# Fitting a helical minibinder to an acidic sulfurtransferase surface

How does a binder grip a surface that mixes oily side chains with many negative charges? Nonpolar groups favor burial, while carboxylates are costly to remove from water unless they find polar partners. This is the problem posed by a largely helical site on a sulfurtransferase from Pseudomonadota, approached here with a 91-residue minibinder.

Target sequence: MERYMTRQFNIDGKVIETNEQGFLCNLDDWSEAFAEALAKEEGIKLFVDHWELIGYFREYYEEHQKCPTMHTMVVTLGKGKGDQFHDQKAYEQHIYSLFHTDPVHELCKLAGLPMPPPDT

Starting binder: QKKAKKLAKKAEELKKQIEELLKKMVREERLFKKKRKKKQKALKGKKDPKKAKKILKRHEKRFLTYMKPIIRFLREYVEEYKEVLKALAKQ

Modelled complex:
């Protein structure tokens, strides 16, 4: 039984618990409202591009039982964005600009998924 | 004068954001329809109809997941734009 401190978020009258970093203790507790609350505490405002990435991570995890890599995300989502980004590197740089630190780590957290391995 | 100029600038910013979201919506719908036709064609001759149905349903779910925030932000910006225009009319 875990004895470490957890963080608590009040989401629509329900108390939702995470570890100290913000990863959900129970993945079934995820909601869009939770993602908004977590982002707010991290000083990130979630716009359309963030929600596209969060949705992709949740669907990828449902299918693969792991979070996507940065490369997989850039290649998969970058298709069809040639009118906005001249190449995959430009789209990758845009993704890095959406977060303060490692986008994959932050997206797993915001999407209510397990913490990814450090090098993915 | 200063108040009216600030409101006019805000209205122009909101109008631009609304136009960008509308363009994004149209583009995403067009891409979704194109990709759906391609997936349906590729899956029509395949041996596992249950898997084919799951793939098409997942593609539709992803499209709706992406469209939901576009619609949400569009609605929010349109409502804010209306309020800014009302405030300008009182100047």
């Amino acid at each position: 039984m875990e004895r470490y401190m957890t963080r608590q978020f009040n989401i629509d009258g329900k108390v939702i618990e995470t570890n100290e970093q913000g990863f959900l203790c129970n993945l079934d507790d995820w909601s869009e409202a939770f993602a908004e609350a977590l982002a707010k505490e991290e000083g990130i405002k979630l716009f359309v591009d963030h929600w596209e990435l969060i949705g992709y991570f949740r669907e990828y995890y449902e299918e693969h039982q792991k979070c996507p890599t940065m490369h997989t995300m850039v290649v998969t989502l970058g298709k069809g964005k040639g009118d906005q980004f001249h190449d995959q590197k430009a789209y990758e740089q845009h993704i890095y600009s959406l977060f303060h630190t490692d986008p994959v780590h932050e997206l797993c957290k915001l999407a209510g998924l397990p913490m990814p391995p450090p090098d993915t | 004068q200063k108040k009216a100029k600030k409101l006019a600038k805000k209205a122009e910013e909101l109008k631009k954001q609304i136009e960008e979201l509308l363009k994004k919506m149209v583009r995403e719908e067009r891409l979704f329809k194109k990709k759906r036709k391609k997936k349906q064609k590729a899956l029509k001759g395949k041996k596992d109809p249950k898997k084919a149905k799951k793939i098409l349903k997942r593609h539709e779910k992803r499209f709706l997941t992406y469209m939901k925030p576009i619609i949400r932000f569009l609605r929010e910006y349109v409502e804010e734009y209306k309020e800014v225009l009302k405030a300008l009319a009182k100047q």

All structures and binding outcomes here are computational estimates, and none has been measured. Each candidate is compared with the baseline, the best design up to that point. Edits are always in the binder, and target residues are labelled as such.

## 1. L21→F and K68→L

Q: What happens with L21→F in helix 1 and K68→L in helix 2?

A: Predicted affinity decreases, and the baseline stays. L21 grazed target V48, and K68 formed a salt bridge with target E32, which leucine cannot do. The candidate has no reliable pose, so its contacts are unknown and neither edit can be singled out.

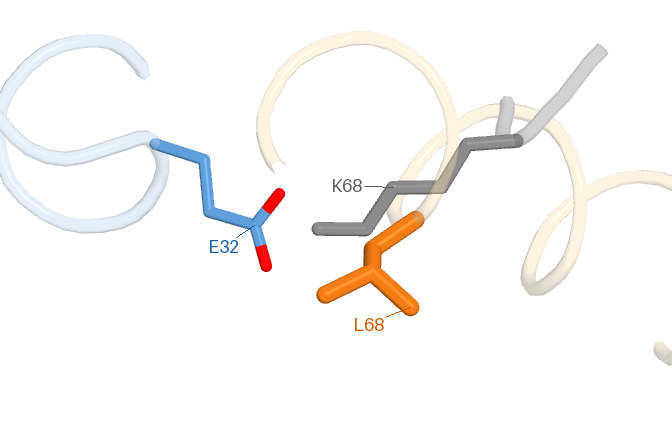
K68→L near target E32, with the old side chain gray, the new one orange and target residues blue. In every panel, a dashed line is a polar contact in that particular model; the text counts only contacts that most of the models share.

## 2. P69→I

Q: How does P69→I in helix 2 fare?

A: The modelled interface improves greatly, and this becomes the baseline. Both residues rest against target W51, but isoleucine restores the backbone NH that proline lacks, plausibly steadying the helix while covering the ring well. The pose also shifts, trading salt bridges to target E32, E62 and E63 for others to target E52 and E59, so the benefit may not be purely local.

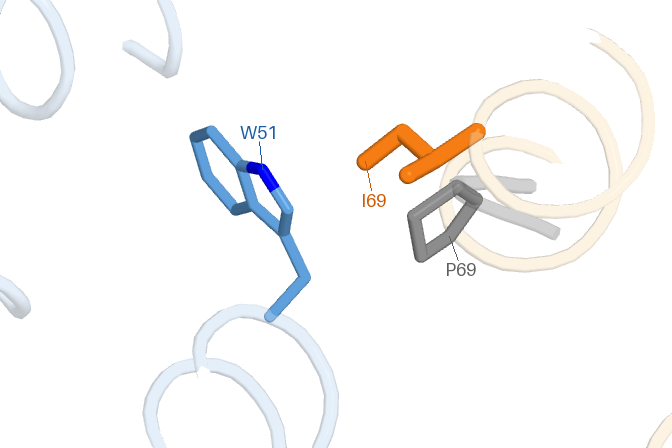
P69→I beside target W51.

## 3. F73→I

Q: What does F73→I do one turn further along?

A: It is strongly disfavored by the calculation. Isoleucine still meets target F47 and V48, as phenylalanine did, but probably covers them less fully than a broad ring. Binder E20 also loses its hydrogen bond to target Q84.

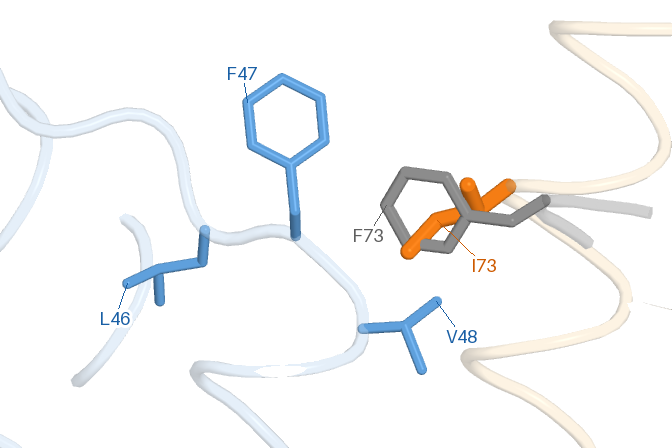
F73→I with target L46, F47 and V48.

## 4. M25→H

Q: Does M25→H in helix 1 matter?

A: The edit is predicted to be harmful. Neither residue keeps a steady contact with the target, so the contacts offer no explanation. Histidine may suit the binder's own fold less well.

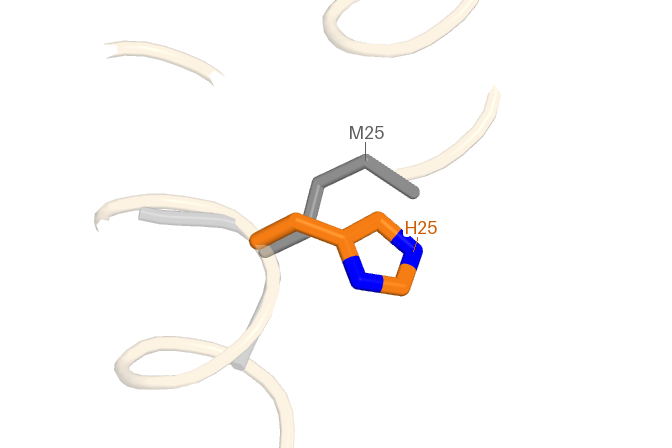
M25→H, with no target residue close enough to draw.

## 5. E20→R and H59→F

Q: What follows from E20→R in helix 1 with H59→F in helix 2?

A: Predicted affinity increases, and both edits are carried forward. E20 hydrogen-bonded to target Q84 but sat near the like-charged target D83, whereas R20 pairs with target D49. F59 lies against target E59, which histidine only brushed. Charge relief or closer packing could be responsible.

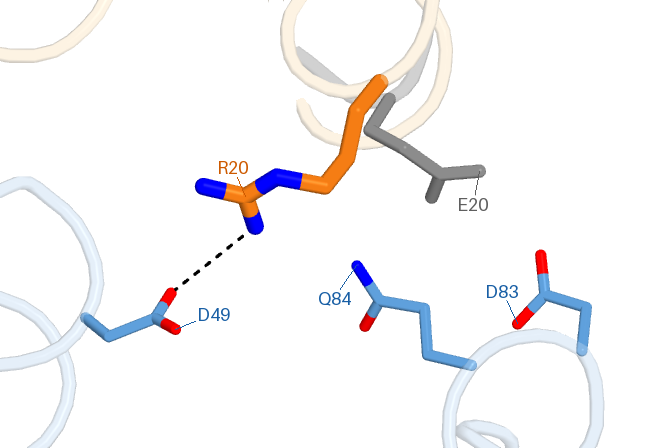
E20→R with target D49, D83 and Q84.

## 6. R27→I

Q: What if helix 1 takes R27→I?

A: The edit is predicted to be harmless but no improvement, so it is not kept. Arginine only skimmed target G80, and isoleucine has no steady partner. There was apparently little to lose, and a new salt bridge from binder K23 to target D83 may compensate.

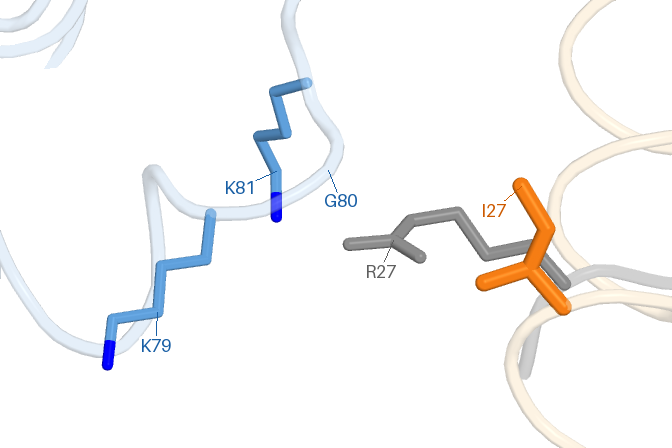
R27→I near target K79, G80 and K81.

## 7. R27→K and F59→Y

Q: How do R27→K and F59→Y perform together?

A: Predicted affinity is essentially unchanged, and the baseline stands. K27 lightly touches target D83 as well as target G80, while Y59 meets target E59 just as phenylalanine did. Both edits preserve the general chemistry, which fits the result.

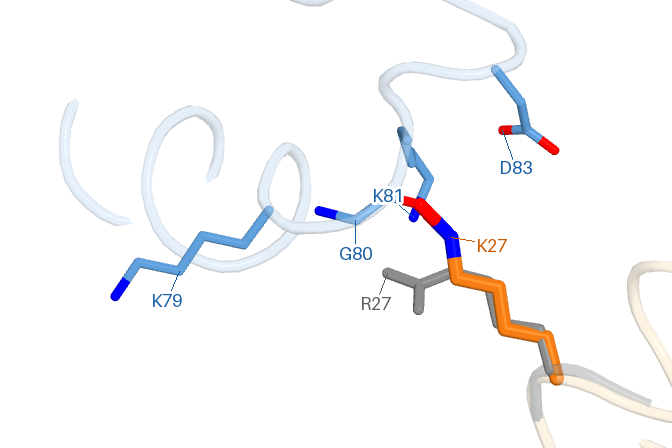
R27→K near target K79, G80, K81 and D83.

## 8. E28→K

Q: What does the charge reversal E28→K in helix 1 bring?

A: The modelled interface deteriorates sharply. E28 lies near target E52, an apparent repulsion, yet lysine finds no steady partner, and binder K24 gains a salt bridge to target D49. Perhaps glutamate organizes the many basic side chains on its own helix, including K24 one turn away.

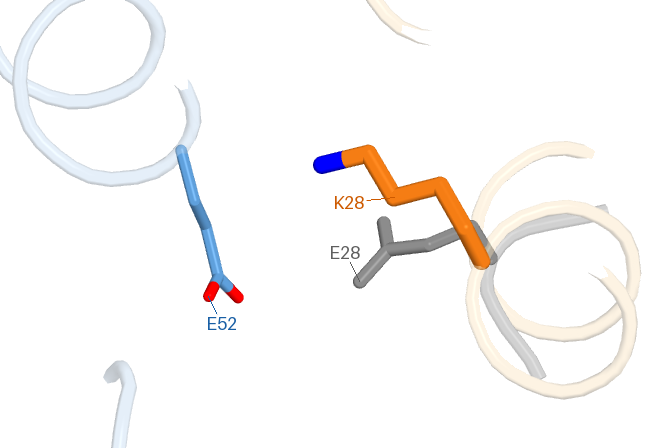
E28→K near target E52.

## 9. Y66→I

Q: What is the effect of Y66→I in helix 2?

A: It is expected to hurt badly. Tyrosine spans target V48, W51 and E52, while isoleucine loses the first and only grazes the others. The shorter side chain seems unable to fill this space.

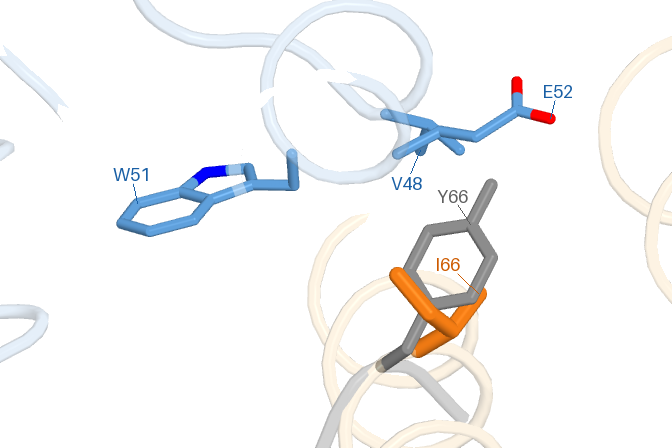
Y66→I with target V48, W51 and E52.

## 10. R58→K

Q: How does R58→K in helix 2 compare?

A: The calculation disfavors it. Lysine retains the salt bridge to target E62 but loses arginine's packing against that residue. The flat guanidinium group apparently contributes more than charge.

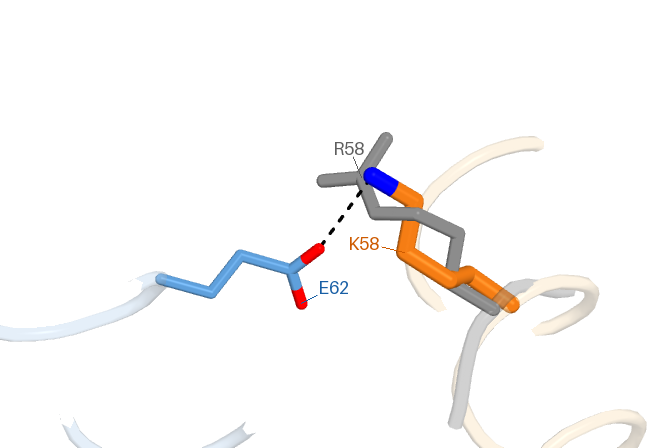
Binder R58→K beside target E62.

## 11. E28→R

Q: What about E28→R?

A: Predicted affinity decreases steeply. Like lysine, arginine replaces the close approach to target E52 with no steady contact, and binder K24 again pairs with target D49. Binder Y66 also loses contact with target W51, while binder F73 gains it. Both basic replacements may disturb how the binder sits.

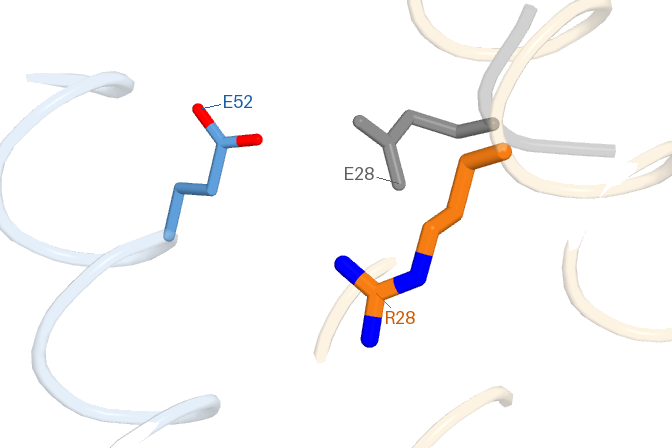
E28→R near target E52.

## 12. R20→H

Q: What changes with R20→H?

A: The modelled interface is about as good as before, and R20 stays. Histidine gives up the salt bridge to target D49 and leans on target Q84 instead. That bridge therefore looks dispensable in this baseline.

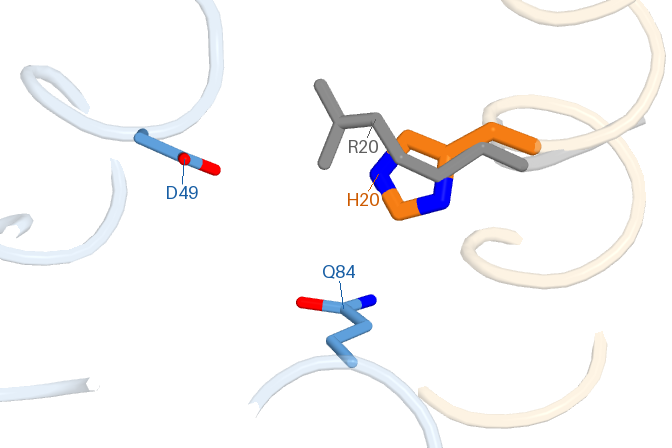
R20→H with target D49 and Q84.

## 13. Q17→E

Q: Does Q17→E in helix 1 make a difference?

A: It is predicted to be helpful and joins the baseline. Neither residue steadily touches the target, and the only new contact puts binder R62 near the like-charged target R58, which explains no gain. Glutamate might stabilize its helix by pairing with binder R20.

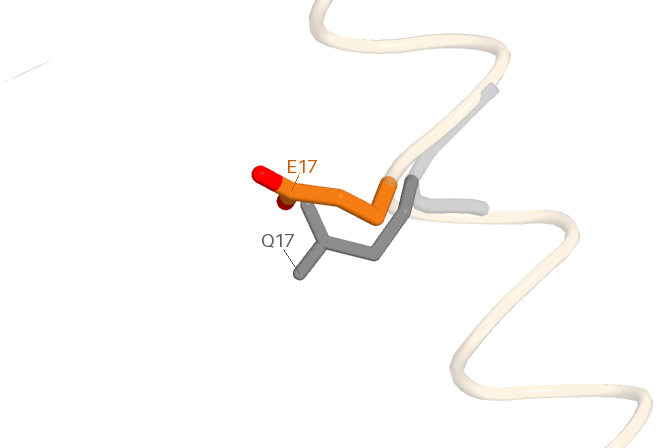
Q17→E, with no target residue close enough to draw.

## 14. I70→T

Q: How does I70→T in helix 2 turn out?

A: A large drop in affinity is predicted. Threonine still touches target V48, but it is smaller and brings a hydroxyl to a nonpolar contact, probably a poor exchange. Binder R27 also loses the contacts it makes in this baseline with the target K79 backbone and target G80.

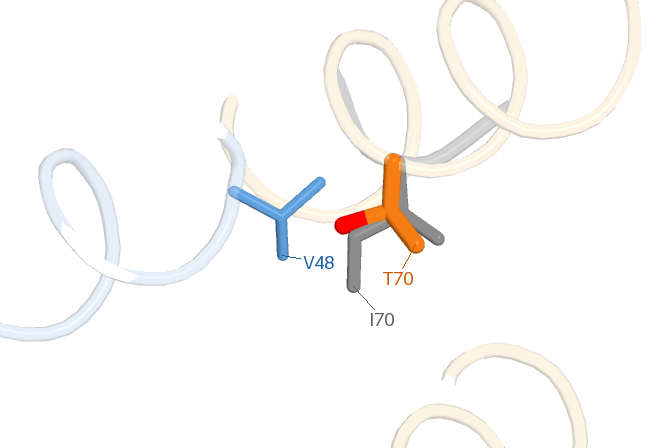
I70→T beside target V48.

## 15. E12→A and L21→N

Q: What comes of E12→A with L21→N, both in helix 1?

A: The pair is expected to hurt. Position 12 has no steady target contact either way, while leucine's packing on target V48 dwindles to a light touch with asparagine. Lost nonpolar contact is a plausible cause, though the edits are not tested separately.

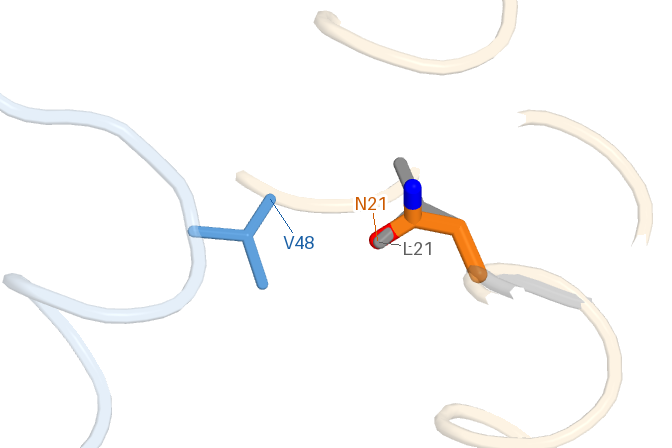
L21→N beside target V48.

## 16. R62→K

Q: What does R62→K do in helix 2?

A: It is predicted to be very harmful. Lysine keeps the salt bridge to target E62 and avoids the like-charged target R58, but loses the packing on target G55 and E59. Binder R27 also leaves the target loop. As at binder position 58, arginine's shape seems to matter.

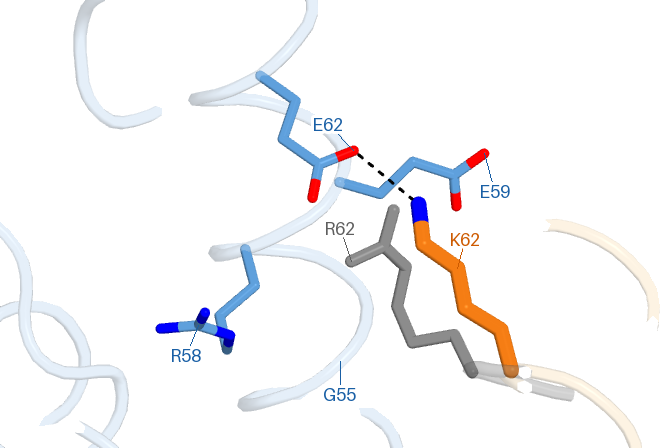
Binder R62→K with target G55, R58, E59 and E62.

## 17. R20→H and K23→Y

Q: What results from pairing R20→H with K23→Y in helix 1?

A: The modelled interface deteriorates, and neither edit is kept. H20 still rests on target Q84 but loses arginine's hydrogen bond to it and the salt bridge to target D49. Y23 grazes target D83, where lysine had no steady contact. The earlier neutral result for R20→H casts suspicion on tyrosine, but that baseline lacked E17, so the cause remains uncertain.

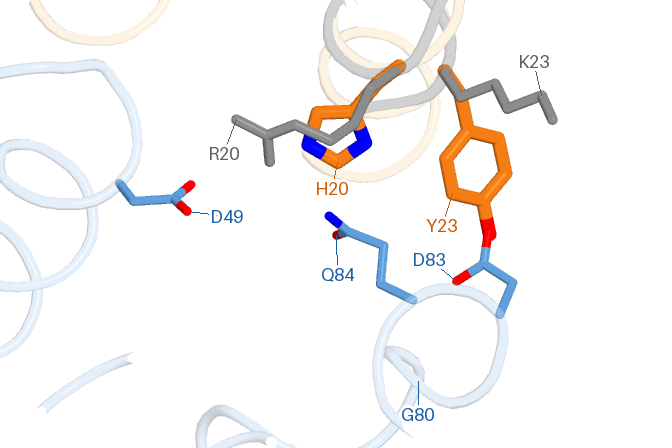
R20→H and K23→Y with target D49, G80, D83 and Q84.

## What this target wants

The best design is candidate 13, carrying Q17→E, E20→R, H59→F and P69→I. Its interface is confidently modelled, and its predicted affinity is far above that of the start.

Final binder: QKKAKKLAKKAEELKKEIERLLKKMVREERLFKKKRKKKQKALKGKKDPKKAKKILKRFEKRFLTYMKIIIRFLREYVEEYKEVLKALAKQ

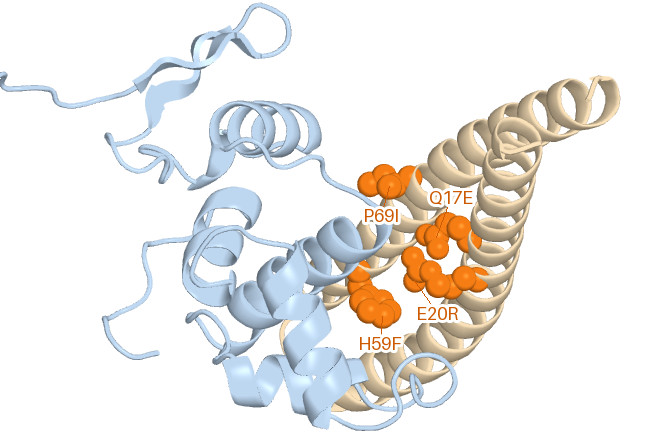
The final complex, with the target pale blue, the binder pale orange and the side chains that differ from the start as orange spheres.

The predictions favor substantial nonpolar cover over target F47, V48 and W51. On the binder, that means aromatic rings at 66 and 73, isoleucine at 69 and 70, and probably leucine at 21. Around this patch, they favor arginines at 58 and 62, which combine packing with salt bridges to target E62. Binder K24, K39 and R72 pair with further target glutamates, though they were never edited. Position 27 appears tolerant, as do the swaps to histidine at 20 and tyrosine at 59 in some settings.

The calculations disfavor proline at 69, smaller side chains at 66, 70 and 73, lysine at 58 or 62, and a positive charge at 28. They also favor E17 and M25, which have no steady target contact. Even against this acidic surface, added positive charge is no guarantee of better predicted binding: shape and, it seems, the binder's own structure count too.